Designing a nanobody against HemY

The target is the iron-sulfur cluster assembly accessory protein HemY, or possibly one domain of it: MLDQNFTITQNAEHKIKELLVTEAPESRFRIRVLGGGCSGFKYDYKFDSNLAKTDKFFADGLVVIDELSLTLLMNSILDYHEDLGGAGFIVKNPNTSAKCGCGNSFSI

The starting binder is a nanobody of 116 residues: EVQLVESGGGLVQAGGSLGLSCSASGLTFSLSSMGWYRQAPGKQREFVARILTSGTANYADTVKGRFTISRDNAKNTVYLQMNSLKPEDTAVYYCSSVGEGQSQYWGQGTLVTVSS

The predicted pose of the binder on its target:
Amino acid sequence: MLDQNFTITQNAEHKIKELLVTEAPESRFRIRVLGGGCSGFKYDYKFDSNLAKTDKFFADGLVVIDELSLTLLMNSILDYHEDLGGAGFIVKNPNTSAKCGCGNSFSI
Amino acid sequence: EVQLVESGGGLVQAGGSLGLSCSASGLTFSLSSMGWYRQAPGKQREFVARILTSGTANYADTVKGRFTISRDNAKNTVYLQMNSLKPEDTAVYYCSSVGEGQSQYWGQGTLVTVSS
């Protein structure tokens, strides 16, 4: 089994719970690592009522990550930031070797 | 090995009530989010209710106000109290569980038949 060292800060969990209020009751926050972006990979976030067989669950089942994405997110921390420049989810990923200026792309 | 065993299914008249239970083993129950799904013949499995470790519950719109999910961590058991049952509630009811970093696990199902 994969090592499950993925964590979610209180800021992120609180924001996810807040956003879920307007979603379907079975919805979960899905995090994906997709190909593309300026550095080869990017993070994608959506609310999803569907399940896949490789899904792993976090934050009391409110967060779901497929197994392939989770491999790239080992030892990462999901956080949520809001400041004068904007608001958004950010992944602090120790496995990355580079980030582009947007902060939503990385390479390994 | 994770095992989820449902019980309490049966035949009940429309307007009646029925209580389901699901006993869990092979997992840390107090750290697991629990849920109920159902599948009528020829249809896809659909969400019924979930209960988080905090005790927060969410319900499908079709059962809200009629069904109540609850849990007893001392007995490693999740419950579904079904009131005001309708023929369209007829289905196989499945218990499910998710833990931190785990896959979703499923029980074998228990049949509920609501006659008119």

The site spans strands and loops of the target, mainly Pro25 to Arg28 and Leu51 to Leu62. At the start, the binder's CDR2 loop reaches target Pro25 to Ser27, Asp60 and Leu62, while CDR3 runs along the strand carrying target Phe57. Residues are numbered sequentially along each chain, not by an antibody scheme. All structures and binding effects here are computed predictions, not experimental results. Each trial makes a substitution in the parent, meaning the best design so far.

What happens on changing valine 98 to phenylalanine? The substitution is predicted to improve binding. In CDR3, Val98 touches only target Phe57, whereas Phe98 also reaches target Arg28 and Leu51, probably because its ring covers surface that valine is too short to reach. Binder Ser33 also gains a hydrogen bond to the backbone of target Asp60. This design becomes the parent.

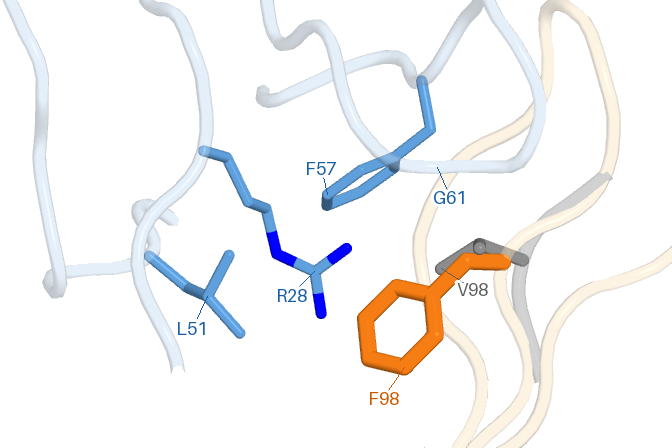
Valine 98 to phenylalanine is shown with the old side chain in gray, the new one in orange, and target Arg28, Leu51, Phe57 and Gly61 in blue. These views use one predicted model apiece and draw its polar contacts as dashes; the text counts only contacts that most of the models share.

How does arginine 50 to glutamine fare? The variant is a far poorer predicted binder, with no reliable placement on the target. Arg50, in CDR2, hydrogen-bonds to the backbone of target Pro25 and Ser27 and rests against Glu26. Glutamine removes a positive charge close to target Arg28, but may be too short to keep those bonds.

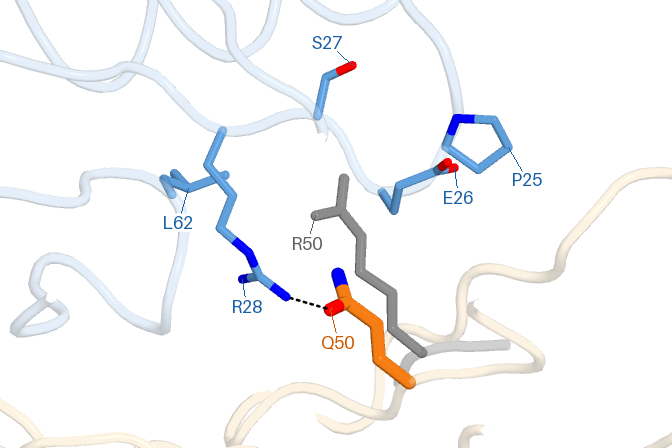
Arginine 50 to glutamine is shown beside target Pro25 to Arg28 and Leu62.

What does glycine 101 to serine do? It is predicted to impair binding severely. The backbone of Gly101, in CDR3, hydrogen-bonds to that of target Phe57, and with serine no dependable complex emerges. This pairing may need the close approach or unusual backbone angles that glycine allows.

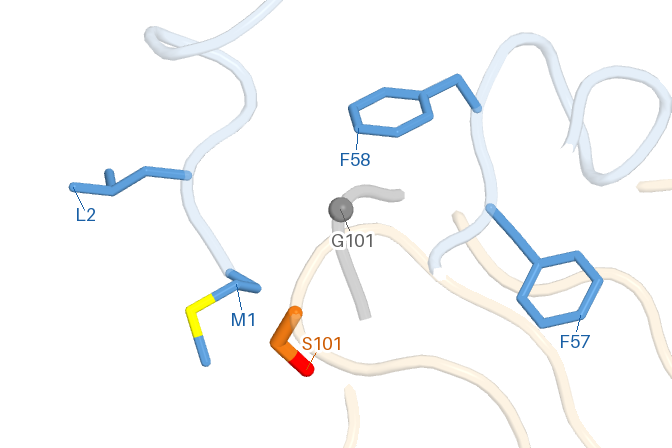
Glycine 101 to serine is overlaid on the parent's pose, near target Met1, Leu2, Phe57 and Phe58.

What follows from serine 33 to aspartate? A much poorer predicted binder results, and its position on the target is uncertain. Ser33, in CDR1, hydrogen-bonds to the backbone of target Asp60. Aspartate lacks the hydroxyl donor and would set a negative charge beside an acidic residue, and either could be costly.

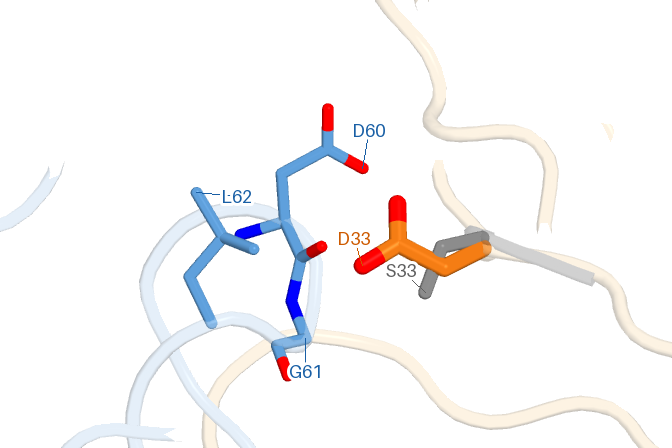
Serine 33 to aspartate is overlaid on the parent's pose, near target Asp60, Gly61 and Leu62.

What is the effect of leucine 52 to valine? This substitution is predicted to impair binding greatly. Leu52, in CDR2, lies against target Asp60 and Leu62, while the variant has no convincing bound arrangement. Valine is also hydrophobic, but probably too short to span the same patch.

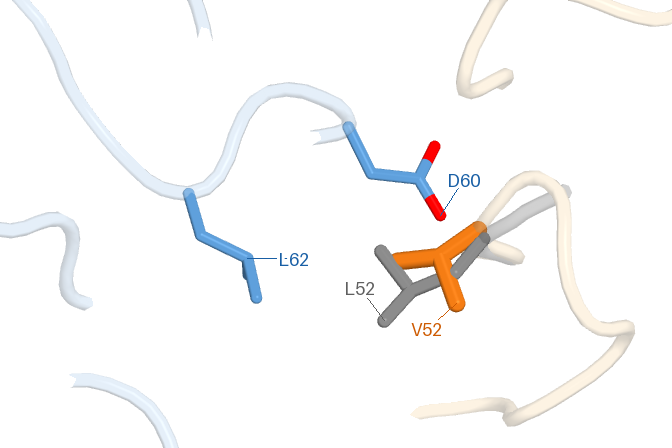
Leucine 52 to valine is placed on the parent's pose beside target Asp60 and Leu62.

How does arginine 50 to glycine compare with the parent? It is a far poorer predicted binder and cannot be placed with confidence. Glycine has no side chain to reach target Pro25, Glu26 and Ser27. Together with glutamine, it suggests that arginine's contacts outweigh any repulsion from target Arg28.

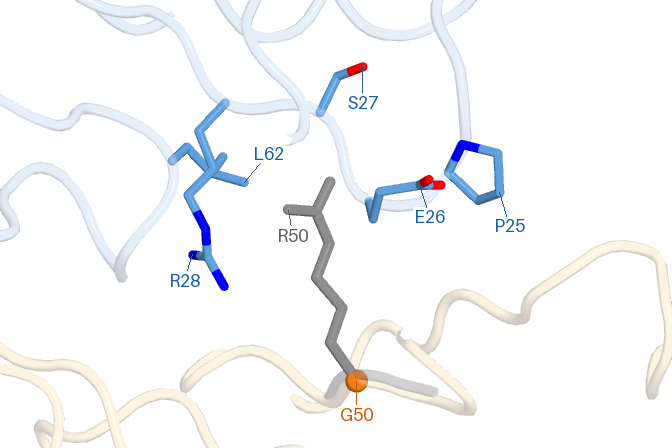
Arginine 50 to glycine is placed on the parent's pose beside target Pro25 to Arg28 and Leu62.

What comes of threonine 53 to valine? Predicted binding is essentially unchanged. Thr53, in CDR2, hydrogen-bonds to target Asp60 through both backbone and side chain. The similarly shaped valine keeps the backbone bond and the packing, but has no hydroxyl. Binder Ser33 also loses its bond to Asp60, while the backbone of binder Ser54 gains one, perhaps in compensation. The parent keeps threonine.

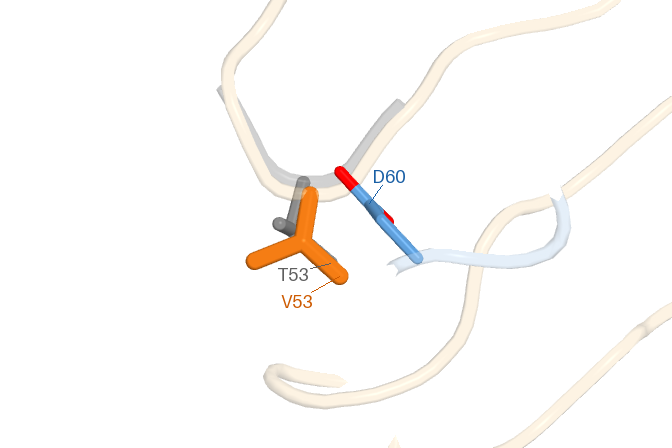
Threonine 53 to valine is shown next to target Asp60.

What about serine 54 to threonine? The variant is a better predicted binder. Either residue at this CDR2 position only grazes target Asp60, so the contacts do not explain the gain. Thr54 is carried forward with Phe98 in the new parent.

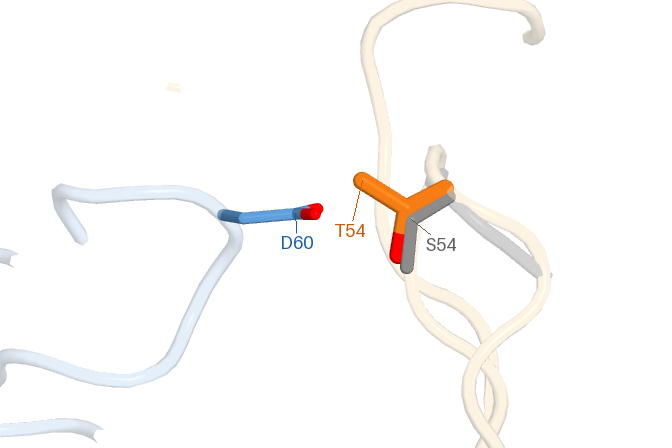
Serine 54 to threonine is shown with target Asp60.

How does the design respond to glycine 101 to lysine? The change is predicted to impair binding sharply, leaving no trustworthy model of the complex. As with serine, adding a side chain may disturb the backbone pairing with target Phe57.

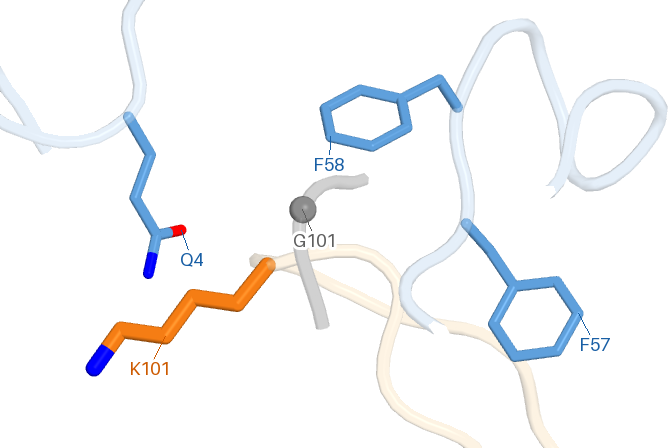
Glycine 101 to lysine is overlaid on the parent's pose, near target Gln4, Phe57 and Phe58.

What happens with leucine 52 to isoleucine? This is a much poorer predicted binder. Ile52 still meets target Asp60 but loses leucine's contact with target Leu62. The two side chains are isomers, so shape is the likely cause: isoleucine branches nearer the backbone and has less bulk at its tip.

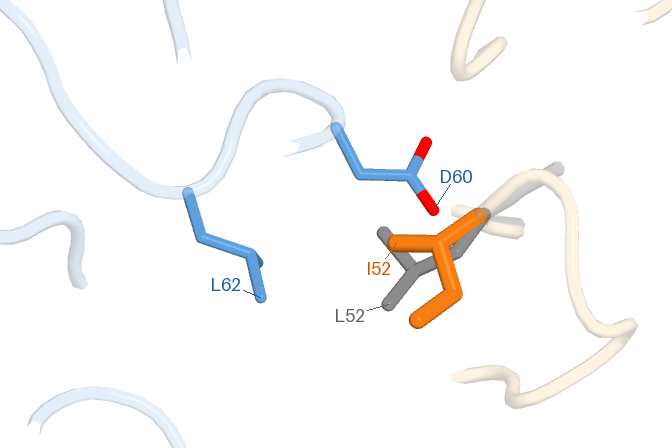
Leucine 52 to isoleucine is shown with target Asp60 and Leu62.

Where does serine 33 to glycine lead? It is predicted to impair binding heavily. In this parent, Ser33 sits against target Asp60 and hydrogen-bonds to its backbone, whereas Gly33 hardly reaches it. Further away, binder Phe98 loses contact with target Leu51, and binder Gln104 loses a hydrogen bond to the backbone of target Ala52. The small hydroxyl side chain may help seat the wider interface.

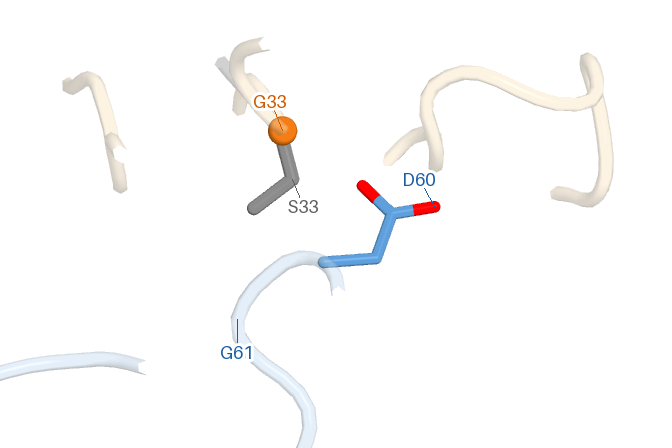
Serine 33 to glycine is shown beside target Asp60 and Gly61.

What does leucine 52 to glycine bring? The result is a far poorer predicted binder with no well-defined position on the target. Glycine removes the side chain that meets target Asp60 and Leu62, which fits the idea that reach matters here.

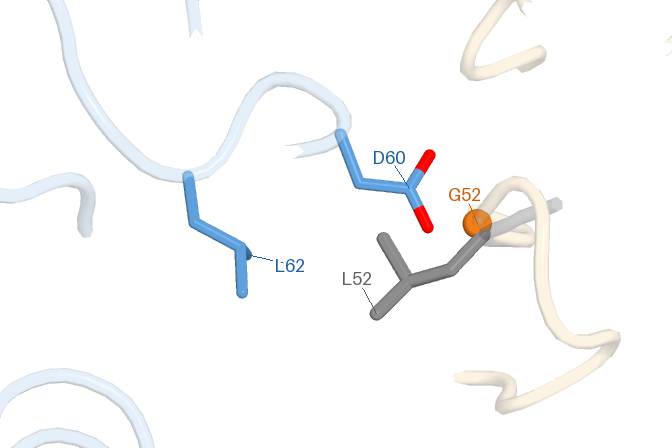
Leucine 52 to glycine is laid onto the parent's pose beside target Asp60 and Leu62.

How does leucine 52 to tyrosine turn out? It is predicted to impair binding, though less than the earlier substitutions here. Tyr52 keeps contact with both target Asp60 and Leu62, which may limit the damage. However, binder Ser33 loses its hydrogen bond and packing with Asp60, and binder Asn58 trades packing against target Pro25 for a hydrogen bond to its backbone. The larger ring seems to fit at its neighbors' expense.

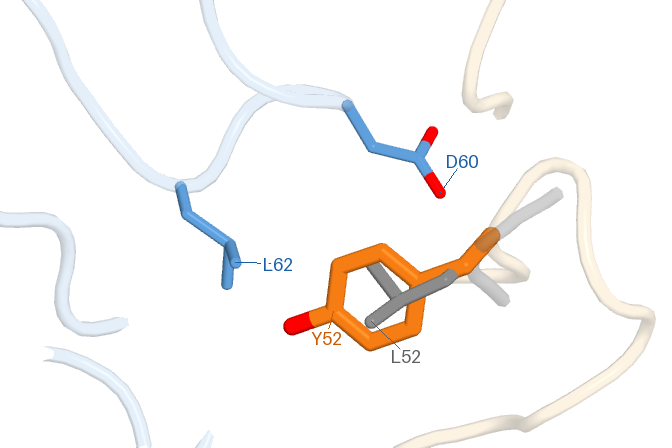
Leucine 52 to tyrosine is shown next to target Asp60 and Leu62.

What results from threonine 53 to tyrosine? The variant is a much poorer predicted binder. Threonine's hydrogen bonds and close fit to target Asp60 give way to an uncertain complex. Since valine is tolerated, the ring's bulk is a likelier cause than the loss of threonine's hydroxyl.

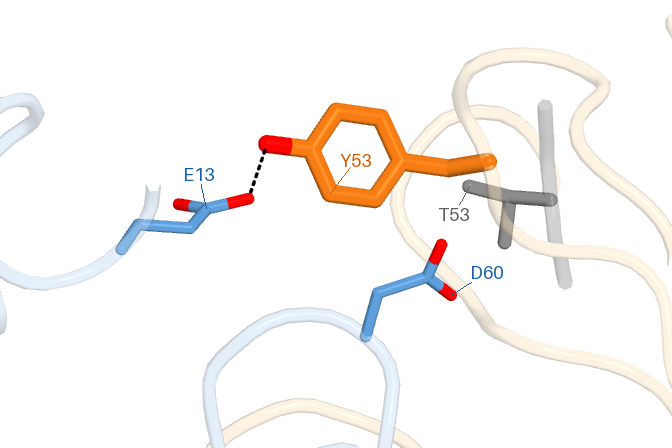
Threonine 53 to tyrosine is shown with target Glu13 and Asp60.

How does glycine 101 to aspartate perform? It is predicted to impair binding drastically, and no reliable arrangement replaces the parent's backbone pairing with target Phe57. Neutral, positive and negative side chains all do badly here, which points to space or backbone geometry more than charge.

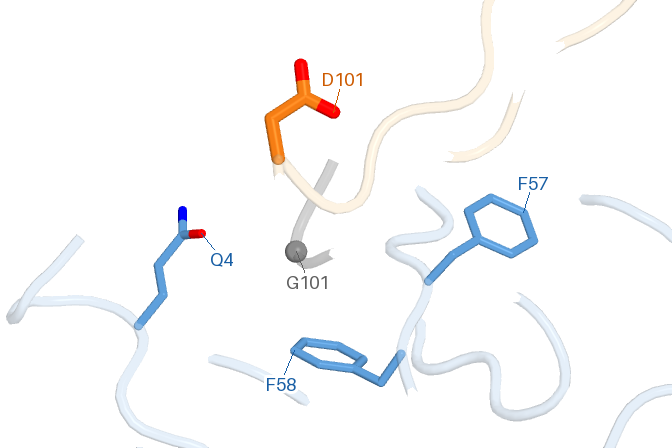
Glycine 101 to aspartate is laid onto the parent's pose, near target Gln4, Phe57 and Phe58.

What is the outcome of phenylalanine 98 to tryptophan? It gives a far poorer predicted binder. Trp98 still lies against target Arg28 and Phe57 but no longer meets Leu51, and binder Gln104 loses its hydrogen bond to the backbone of target Ala52. Where valine appears too small, the double ring may be too large for CDR3 to settle in the same way.

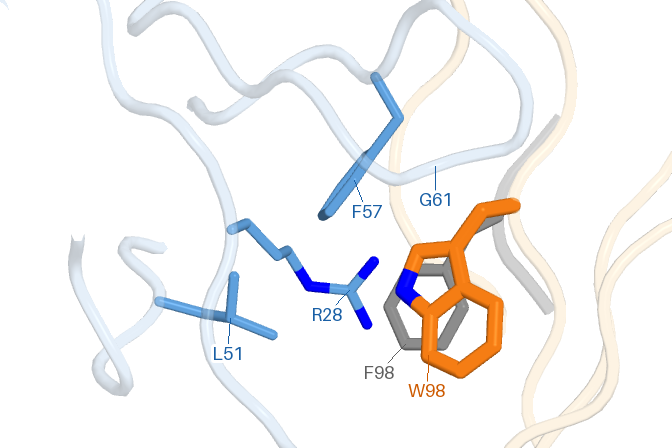
Phenylalanine 98 to tryptophan is shown among target Arg28, Leu51, Phe57 and Gly61.

The best design overall combines valine 98 to phenylalanine with serine 54 to threonine: EVQLVESGGGLVQAGGSLGLSCSASGLTFSLSSMGWYRQAPGKQREFVARILTTGTANYADTVKGRFTISRDNAKNTVYLQMNSLKPEDTAVYYCSSFGEGQSQYWGQGTLVTVSS

It is a far better predicted binder than the starting nanobody, although its interface is modelled with only moderate confidence.

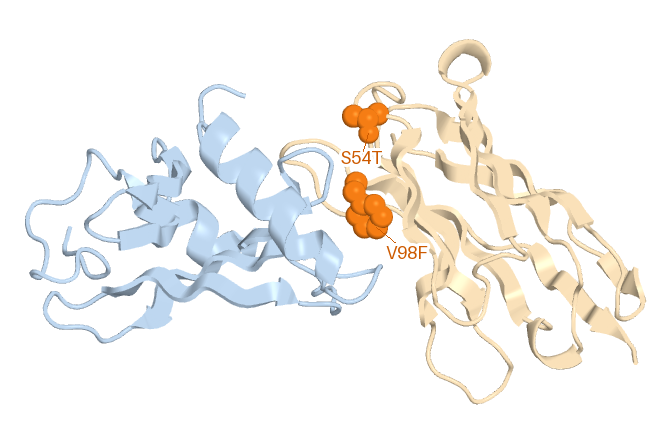
The final complex is shown with the target in pale blue, the binder in pale orange, and the substituted Phe98 and Thr54 side chains as orange spheres.

In CDR3, the predictions favor phenylalanine at 98, sized to meet target Arg28, Leu51 and Phe57 together, and glycine at 101, which joins binder Gln102 in pairing with the backbone of target Phe57. In CDR2, they favor a long hydrogen-bond donor, arginine, at 50 for the target's Pro25 to Ser27 loop, and leucine at 52 to span target Asp60 and Leu62.

Around target Asp60, they favor compact binder side chains: serine at 33, threonine or valine at 53, and threonine over serine at 54, for reasons the contacts leave open. They argue against adding a side chain at 101, shortening 50, reshaping 52, removing the hydroxyl at 33, or putting tyrosine at 53 or tryptophan at 98.